# Designing a minibinder for a Flavicella DUF3575 protein

The target was a DUF3575 domain-containing protein from Flavicella.

Target sequence: MKKTIALVLFALVFKMSSAQTNEIKVDVFDILALLALDVTFEHNLNTESSIGIAAMFNFASESSSFRYEQEFALTPYYRQTFFSKGNFDYFGEFFGCLNRGDIDPAKLEIGDSPTYTDFALGLSFGGKYVTANGFVADIHAGIGRNLFNTDYSASIVPRVGISVGKQF

Starting binder: SRQDRRLIDYLKAKKKALKRLAKILKKLLEEDDGDGDDDDPDREDIEPFLPLVEAIIKIVEEALEILEEEENN

All structures and effects on binding were computed with a model, not measured.

Variant 1. Ala13→Met + Glu70→Asp changed a first-helix alanine lying against the target's Phe29 and a second-helix glutamate with no lasting contact. Predicted binding improved, and both substitutions were kept. Met13 reached the target's Phe29, Ala33, Leu34 and Phe66, while Asp70 stayed unengaged, so the likely gain was a longer nonpolar side chain covering a greasy patch.

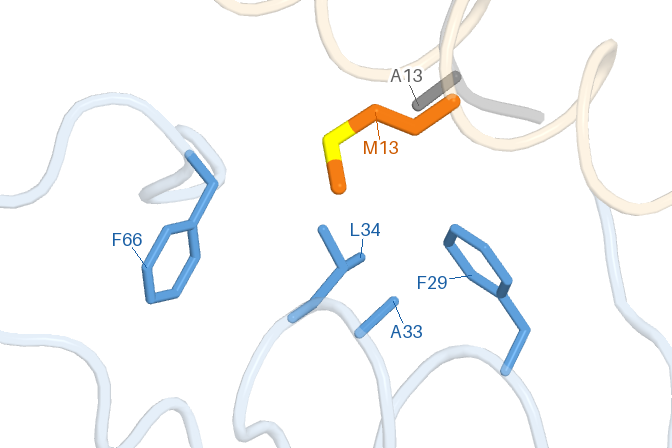
Ala13→Met beside the target's Phe29, Ala33, Leu34 and Phe66, with the old side chain gray, the new one orange and target residues blue. These views use one predicted model apiece and draw its polar contacts as dashes; the text counts only contacts that most of the models share.

Variant 2. Gly34→Ala + Asp42→Ala replaced two binder residues that had no steady hold on the target. Expected affinity stayed level with the best design so far, and neither was adopted. The alanines made no steady contacts either.

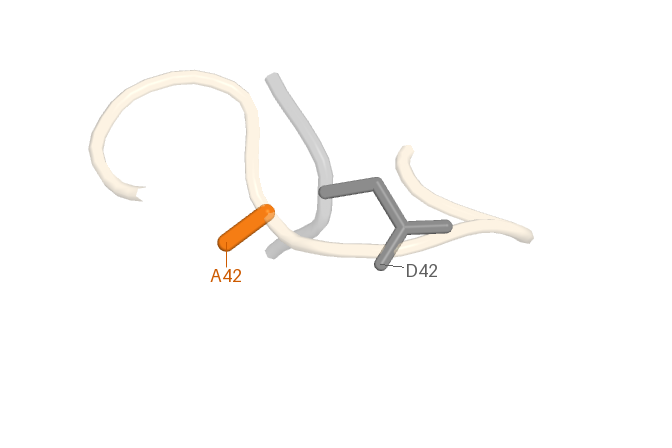
Asp42→Ala, with no target residue near enough to draw.

Variant 3. In Gln3→His + Leu21→Phe, the glutamine had hydrogen-bonded to the target's Glu69 and the backbones of Asp102 and Tyr152, while the leucine grazed Ile139 and Ile162. The model placed it alongside the best design so far, which stood. His3 lost the Asp102 bond and Phe21 settled against both isoleucines, but binder Met13 and Lys14 left the target's Phe29. Gains and losses may have cancelled.

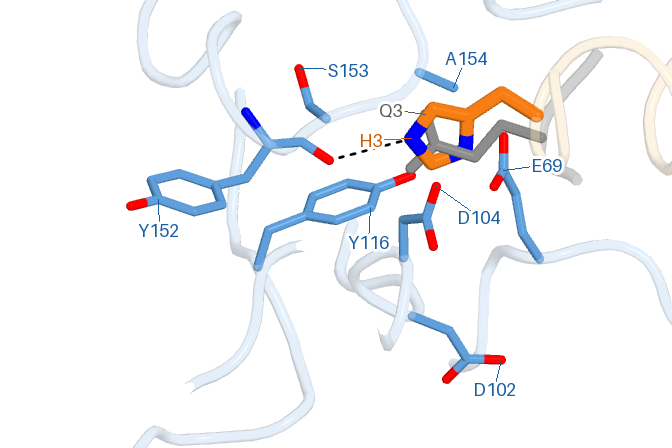
Gln3→His among target residues including Glu69, Asp102 and Tyr152.

Variant 4. Tyr10→His + Phe49→Tyr altered an aromatic on each helix. Tyr10 had touched the target's Leu34, Tyr68 and Pro158 and bonded to Val160's backbone; Phe49 had met Phe88, Tyr129, Ala137 and Ile139. Predicted affinity was lower, and the pair was dropped. His10 lost Pro158 and Val160, and Tyr49 lost Ala137 and Ile139, suggesting that more polar rings suited these nonpolar surfaces less well.

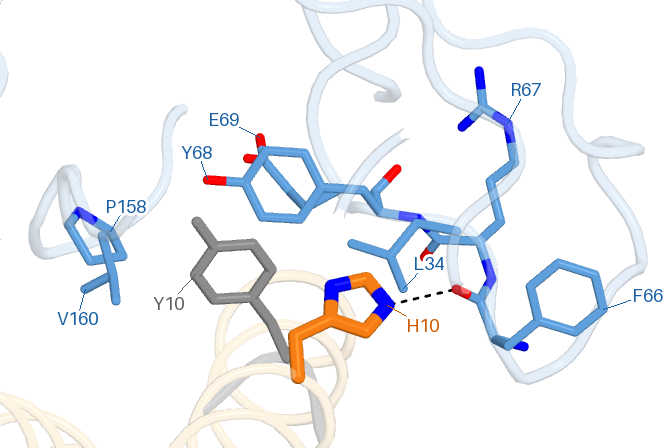
Tyr10→His near the target's Leu34, Tyr68, Pro158 and Val160.

Variant 5. Arg6→Lys + Leu7→Val + Asp9→Gln reworked the first helix. Arg6 had formed salt bridges with the target's Glu69 and Asp102 but sat near the like-charged Arg67. Leu7 had touched Ile156 and Pro158, and Asp9 had brushed Ser65. Modelled binding got better, and all three were carried forward. Lys6 gave up the salt bridges and bonded to Arg67's backbone, Val7 kept Pro158, and Gln9 met Phe66. Binder Asp4 also gained a bond to the target's Ser155 backbone. Eased repulsion may have helped, though no substitution was tested alone.

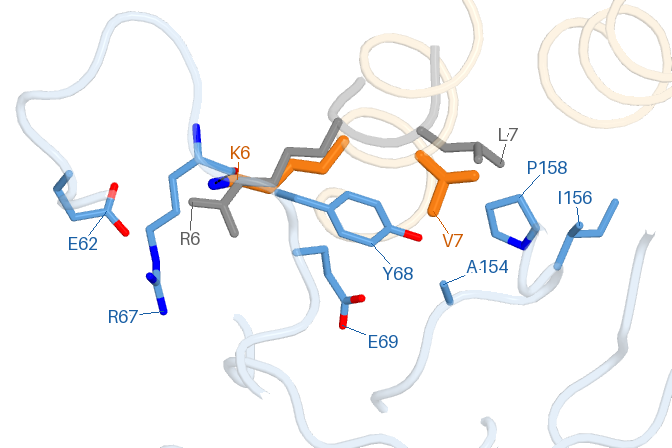
Arg6→Lys and Leu7→Val near the target's Arg67, Glu69, Ile156 and Pro158.

Variant 6. In Lys6→Met + Lys14→Asp + Ile66→Val, Lys6 had bonded to the target's Arg67 backbone, Lys14 had paired with Asp27 and Asp30 and bonded to Val160's backbone, and Ile66 had touched Ile156. Affinity probably sank below the best design so far, so the set was discarded. All those interactions vanished. Placing a negative charge near two target aspartates was a plausible part of the cost.

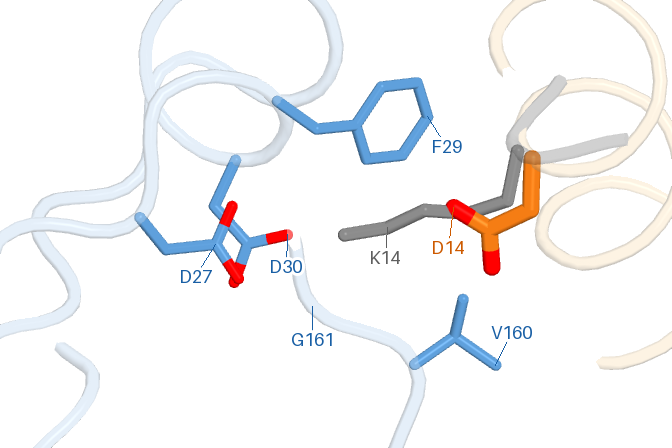
Lys14→Asp beside the target's Asp27, Phe29, Asp30 and Val160.

Variant 7. Leu21→Trp + Asp45→Glu + Ala63→Ser replaced a leucine skimming the target's Ile139, an aspartate hydrogen-bonded to Tyr129 and an alanine resting on Ile143. The prediction put it behind the best design so far, and it was set aside. Trp21 reached Ile162, but Glu45 lost the hydrogen bond, perhaps through its extra length, and Ser63 only grazed Ile143. Binder Phe49 also slipped off the target's Ile139.

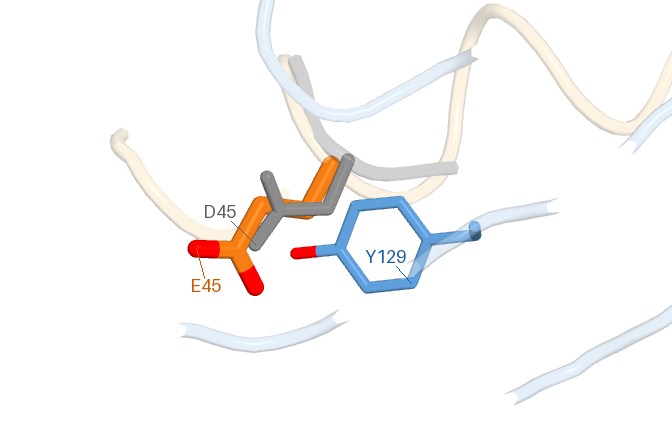
Asp45→Glu next to the target's Tyr129.

Variant 8. In Arg2→Trp + Gln3→Asn + Ala63→Gln, Arg2 had lain on the target's Asp104 and Pro105, Gln3 had bonded to Asp102's backbone and touched Ser153 and Ala154, and Ala63 had met Ile143. Computed affinity was higher, making this the best design so far. Trp2 spread across the target from Asp102 to Pro105, Asn3 added a hydrogen bond to Glu69, and Gln63 added one to Gly142's backbone. The broad ring and new bonds could each have contributed.

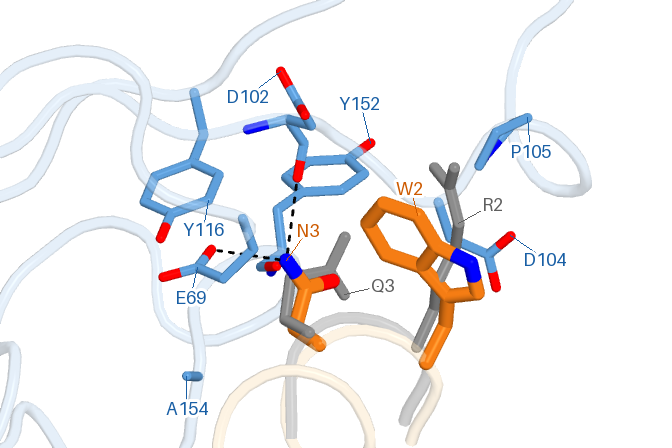
Gln3→Asn and Arg2→Trp near the target's Glu69, Asp102, Asp104 and Pro105.

Variant 9. Val60→His + Leu67→Phe swapped second-helix residues that rested on the target's Val160 and Ile156, respectively. Predicted binding became far worse, and both were rejected. The rings kept those partners, but binder Ile59 left the target's Ala141, and binder Gln63 lost Gly142 and Ile143. The added bulk may have pried this stretch of helix away.

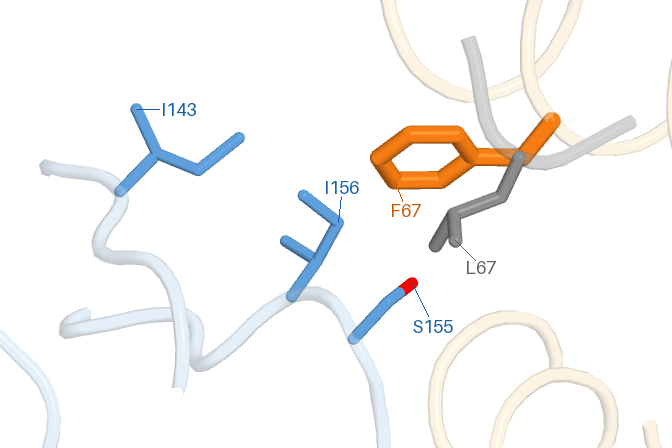
Leu67→Phe beside the target's Ile143, Ser155 and Ile156.

Variant 10. In Asn3→Phe + Leu52→Tyr + Leu67→Met, Asn3 had bonded to the target's Glu69 and Asp102, Leu52 had covered Phe88, Tyr90 and Phe125 through Gly127, and Leu67 had touched Ile156. Affinity probably fell far below the best design so far, and nothing was kept. Phe3 touched more residues but could not make asparagine's hydrogen bonds. Tyr52 gained backbone bonds to Gly127 and Ile139 while leaving Phe88 and Phe125, and Met67 scarcely reached Ile156. Binder Asp4 also lost its bonds to the target's Ser155. The new contacts apparently could not offset these losses.

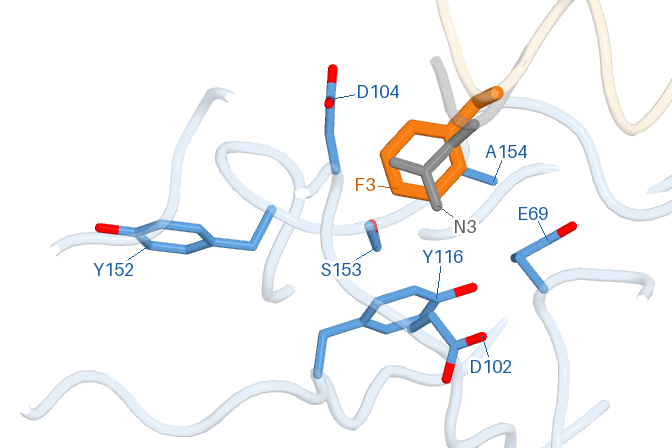
Asn3→Phe among the target's Glu69, Asp102, Tyr116 and Tyr152.

Variant 11. Pro48→Val + Ile56→Val + Gln63→Thr ran along the second helix. Pro48 had engaged the target's Phe88 and Tyr90, Ile56 had covered Ile139 through Ala141, and Gln63 had engaged Gly142 and Ile143. The model rated it level with the best design so far, which remained in place. Val48 and Thr63 lost their hydrogen bonds but reached Lys85 and Ile156, respectively, and Val56 kept all its partners. Packing may have compensated for the missing bonds.

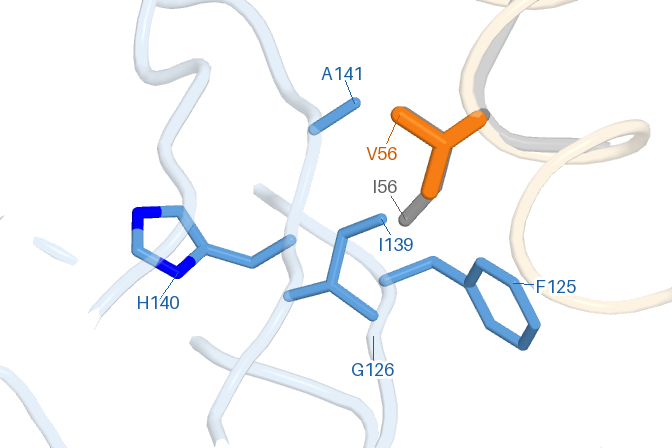
Ile56→Val against the target's Ile139, His140 and Ala141.

Variant 12. Val7→Ile + Gln9→Trp enlarged residues touching the target's Pro158 and Phe66, respectively. Expected affinity was lower, so neither was retained. Both contacts survived and Trp9 added Leu34, but binder Tyr10 lost the target's Phe66, and binder Asp4 lost its bonds to Ser155. The larger side chains may have nudged their neighbours out of position.

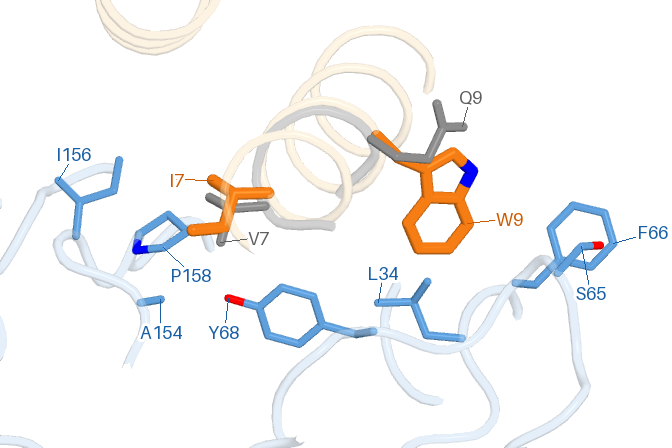
Val7→Ile and Gln9→Trp near the target's Leu34, Phe66 and Pro158.

Variant 13. In Asp4→Gln + Lys14→Tyr + Gln63→Val, the old residues had bonded to the target's Ser155, its Asp27, Asp30 and Val160, and its Gly142, respectively. Modelled binding stayed about where it was, and the set was not adopted. Gln4 bonded to the backbones of Ser155 and Ile156, and Val63 kept only Ile143. Tyr14 lost the salt bridges but lay on Phe29 and Val160 through Ile162, bonding to the His140 and Gly161 backbones. Those contacts may have stood in for the charge pairing.

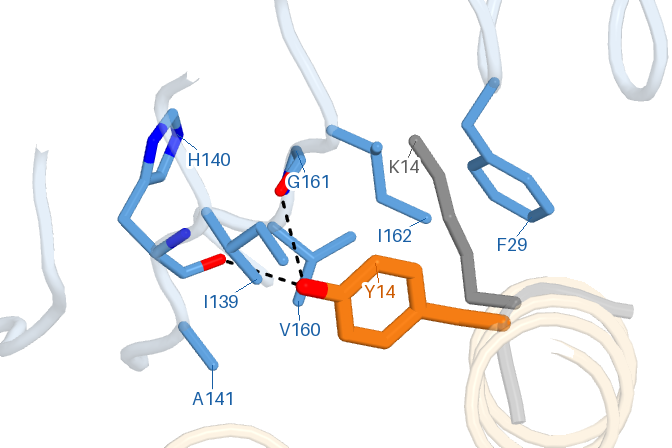
Lys14→Tyr among the target's Phe29, His140, Val160, Gly161 and Ile162.

Variant 14. In Lys6→Tyr + Tyr10→Phe + Phe49→Arg, Lys6 had bonded to the target's Arg67 backbone, Tyr10 had touched Leu34, Phe66, Tyr68 and Pro158, and Phe49 had spanned Phe88, Tyr129, Ala137 and Ile139. Affinity probably dropped far below the best design so far, and all three were discarded. Tyr6 traded the bond for aromatic contacts, Phe10 lost Phe66, and Arg49 held only Phe88. A charge on that nonpolar surface was the leading suspect.

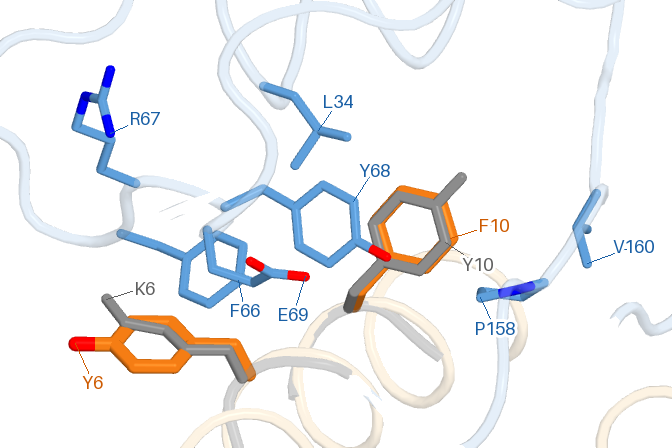
Tyr10→Phe and Lys6→Tyr near the target's Leu34, Phe66, Arg67 and Tyr68.

Variant 15. Lys6→Arg + Tyr10→Leu + Ile56→Thr revisited the residues on the target's Arg67 backbone, its patch around Tyr68, and its Ile139 through Ala141. The prediction tied it with the best design so far, which went unchanged. Arg6 kept the backbone bond, Leu10 lost only Pro158, and Thr56 kept only Ala141. Binder Leu52 and Val53 picked up the target's Ile139, possibly covering that loss. Position 10 apparently did not require a ring.

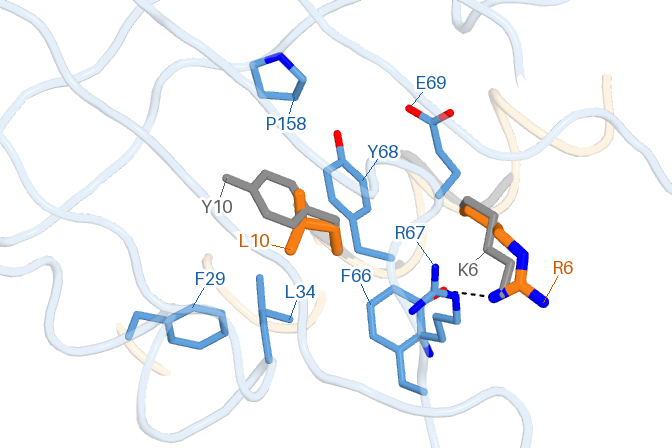
Tyr10→Leu and Lys6→Arg near the target's Leu34, Phe66, Arg67 and Tyr68.

Variant 16. Asn3→Ser + Lys14→Gln + Gln63→Arg replaced residues bonded to the target's Glu69 and Asp102, its Asp27, Asp30 and Val160, and its Gly142, respectively. Computed affinity was lower, and the set was dropped. Ser3 kept Glu69 and exchanged Asp102 for Tyr152, while Arg63 lost the Gly142 bond. Gln14 lost both salt bridges without gaining tyrosine's extra contacts, a likely contributor. Binder Ile59, Val60 and Ile66 also lost target contacts.

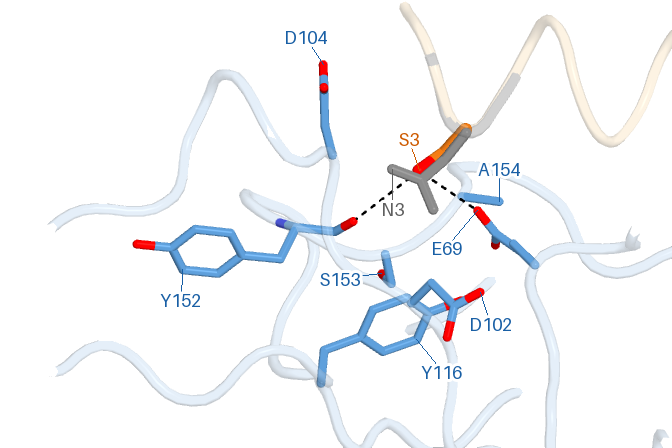
Asn3→Ser near the target's Glu69, Asp102, Tyr152 and Ala154.

The best design overall was variant 8, which combined its own substitutions with those of variants 1 and 5. It was predicted to bind far better than the start, with a confidently modelled interface.

Final binder: SWNDRKVIQYLKMKKKALKRLAKILKKLLEEDDGDGDDDDPDREDIEPFLPLVEAIIKIVEEQLEILEEDENN

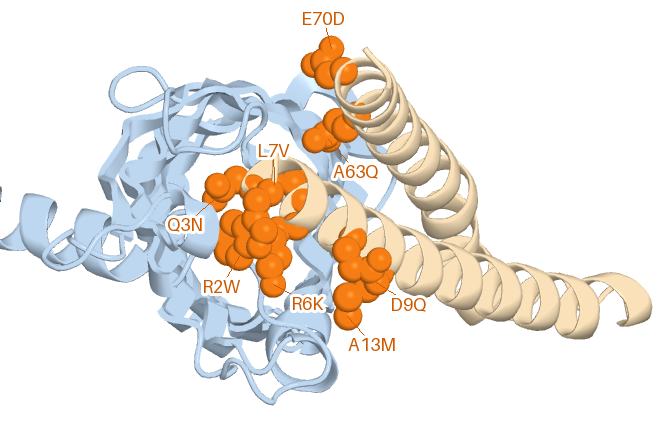
The final complex, with the target pale blue, the binder pale orange and side chains that differ from the start as orange spheres.

On the binder's first helix, the predictions favored a broad ring at position 2 over the target's Asp102 to Pro105, and hydrogen-bonding side chains at 3, 4 and 6 for its Glu69, Ser155 and Arg67 backbone. Largely nonpolar residues suited binder positions 10 and 13, facing the target's Leu34 and Phe66. At 14 they favored lysine for the target's Asp27 and Asp30, with tyrosine a possible alternative.

On the second helix, they favored binder Asp45 against the target's Tyr129, and Phe49 and Leu52 on the nonpolar surface around its Phe88. Aliphatic residues suited binder positions 60, 66 and 67, against the target's Val160 and Ile156, while 56 and 63 tolerated valine or threonine.

The predictions argued against added polarity at binder position 49, aspartate or glutamine at 14, extra bulk at 7, 9, 52 and 60, and replacing Leu67. Because substitutions always came in groups, each of these preferences remains an inference.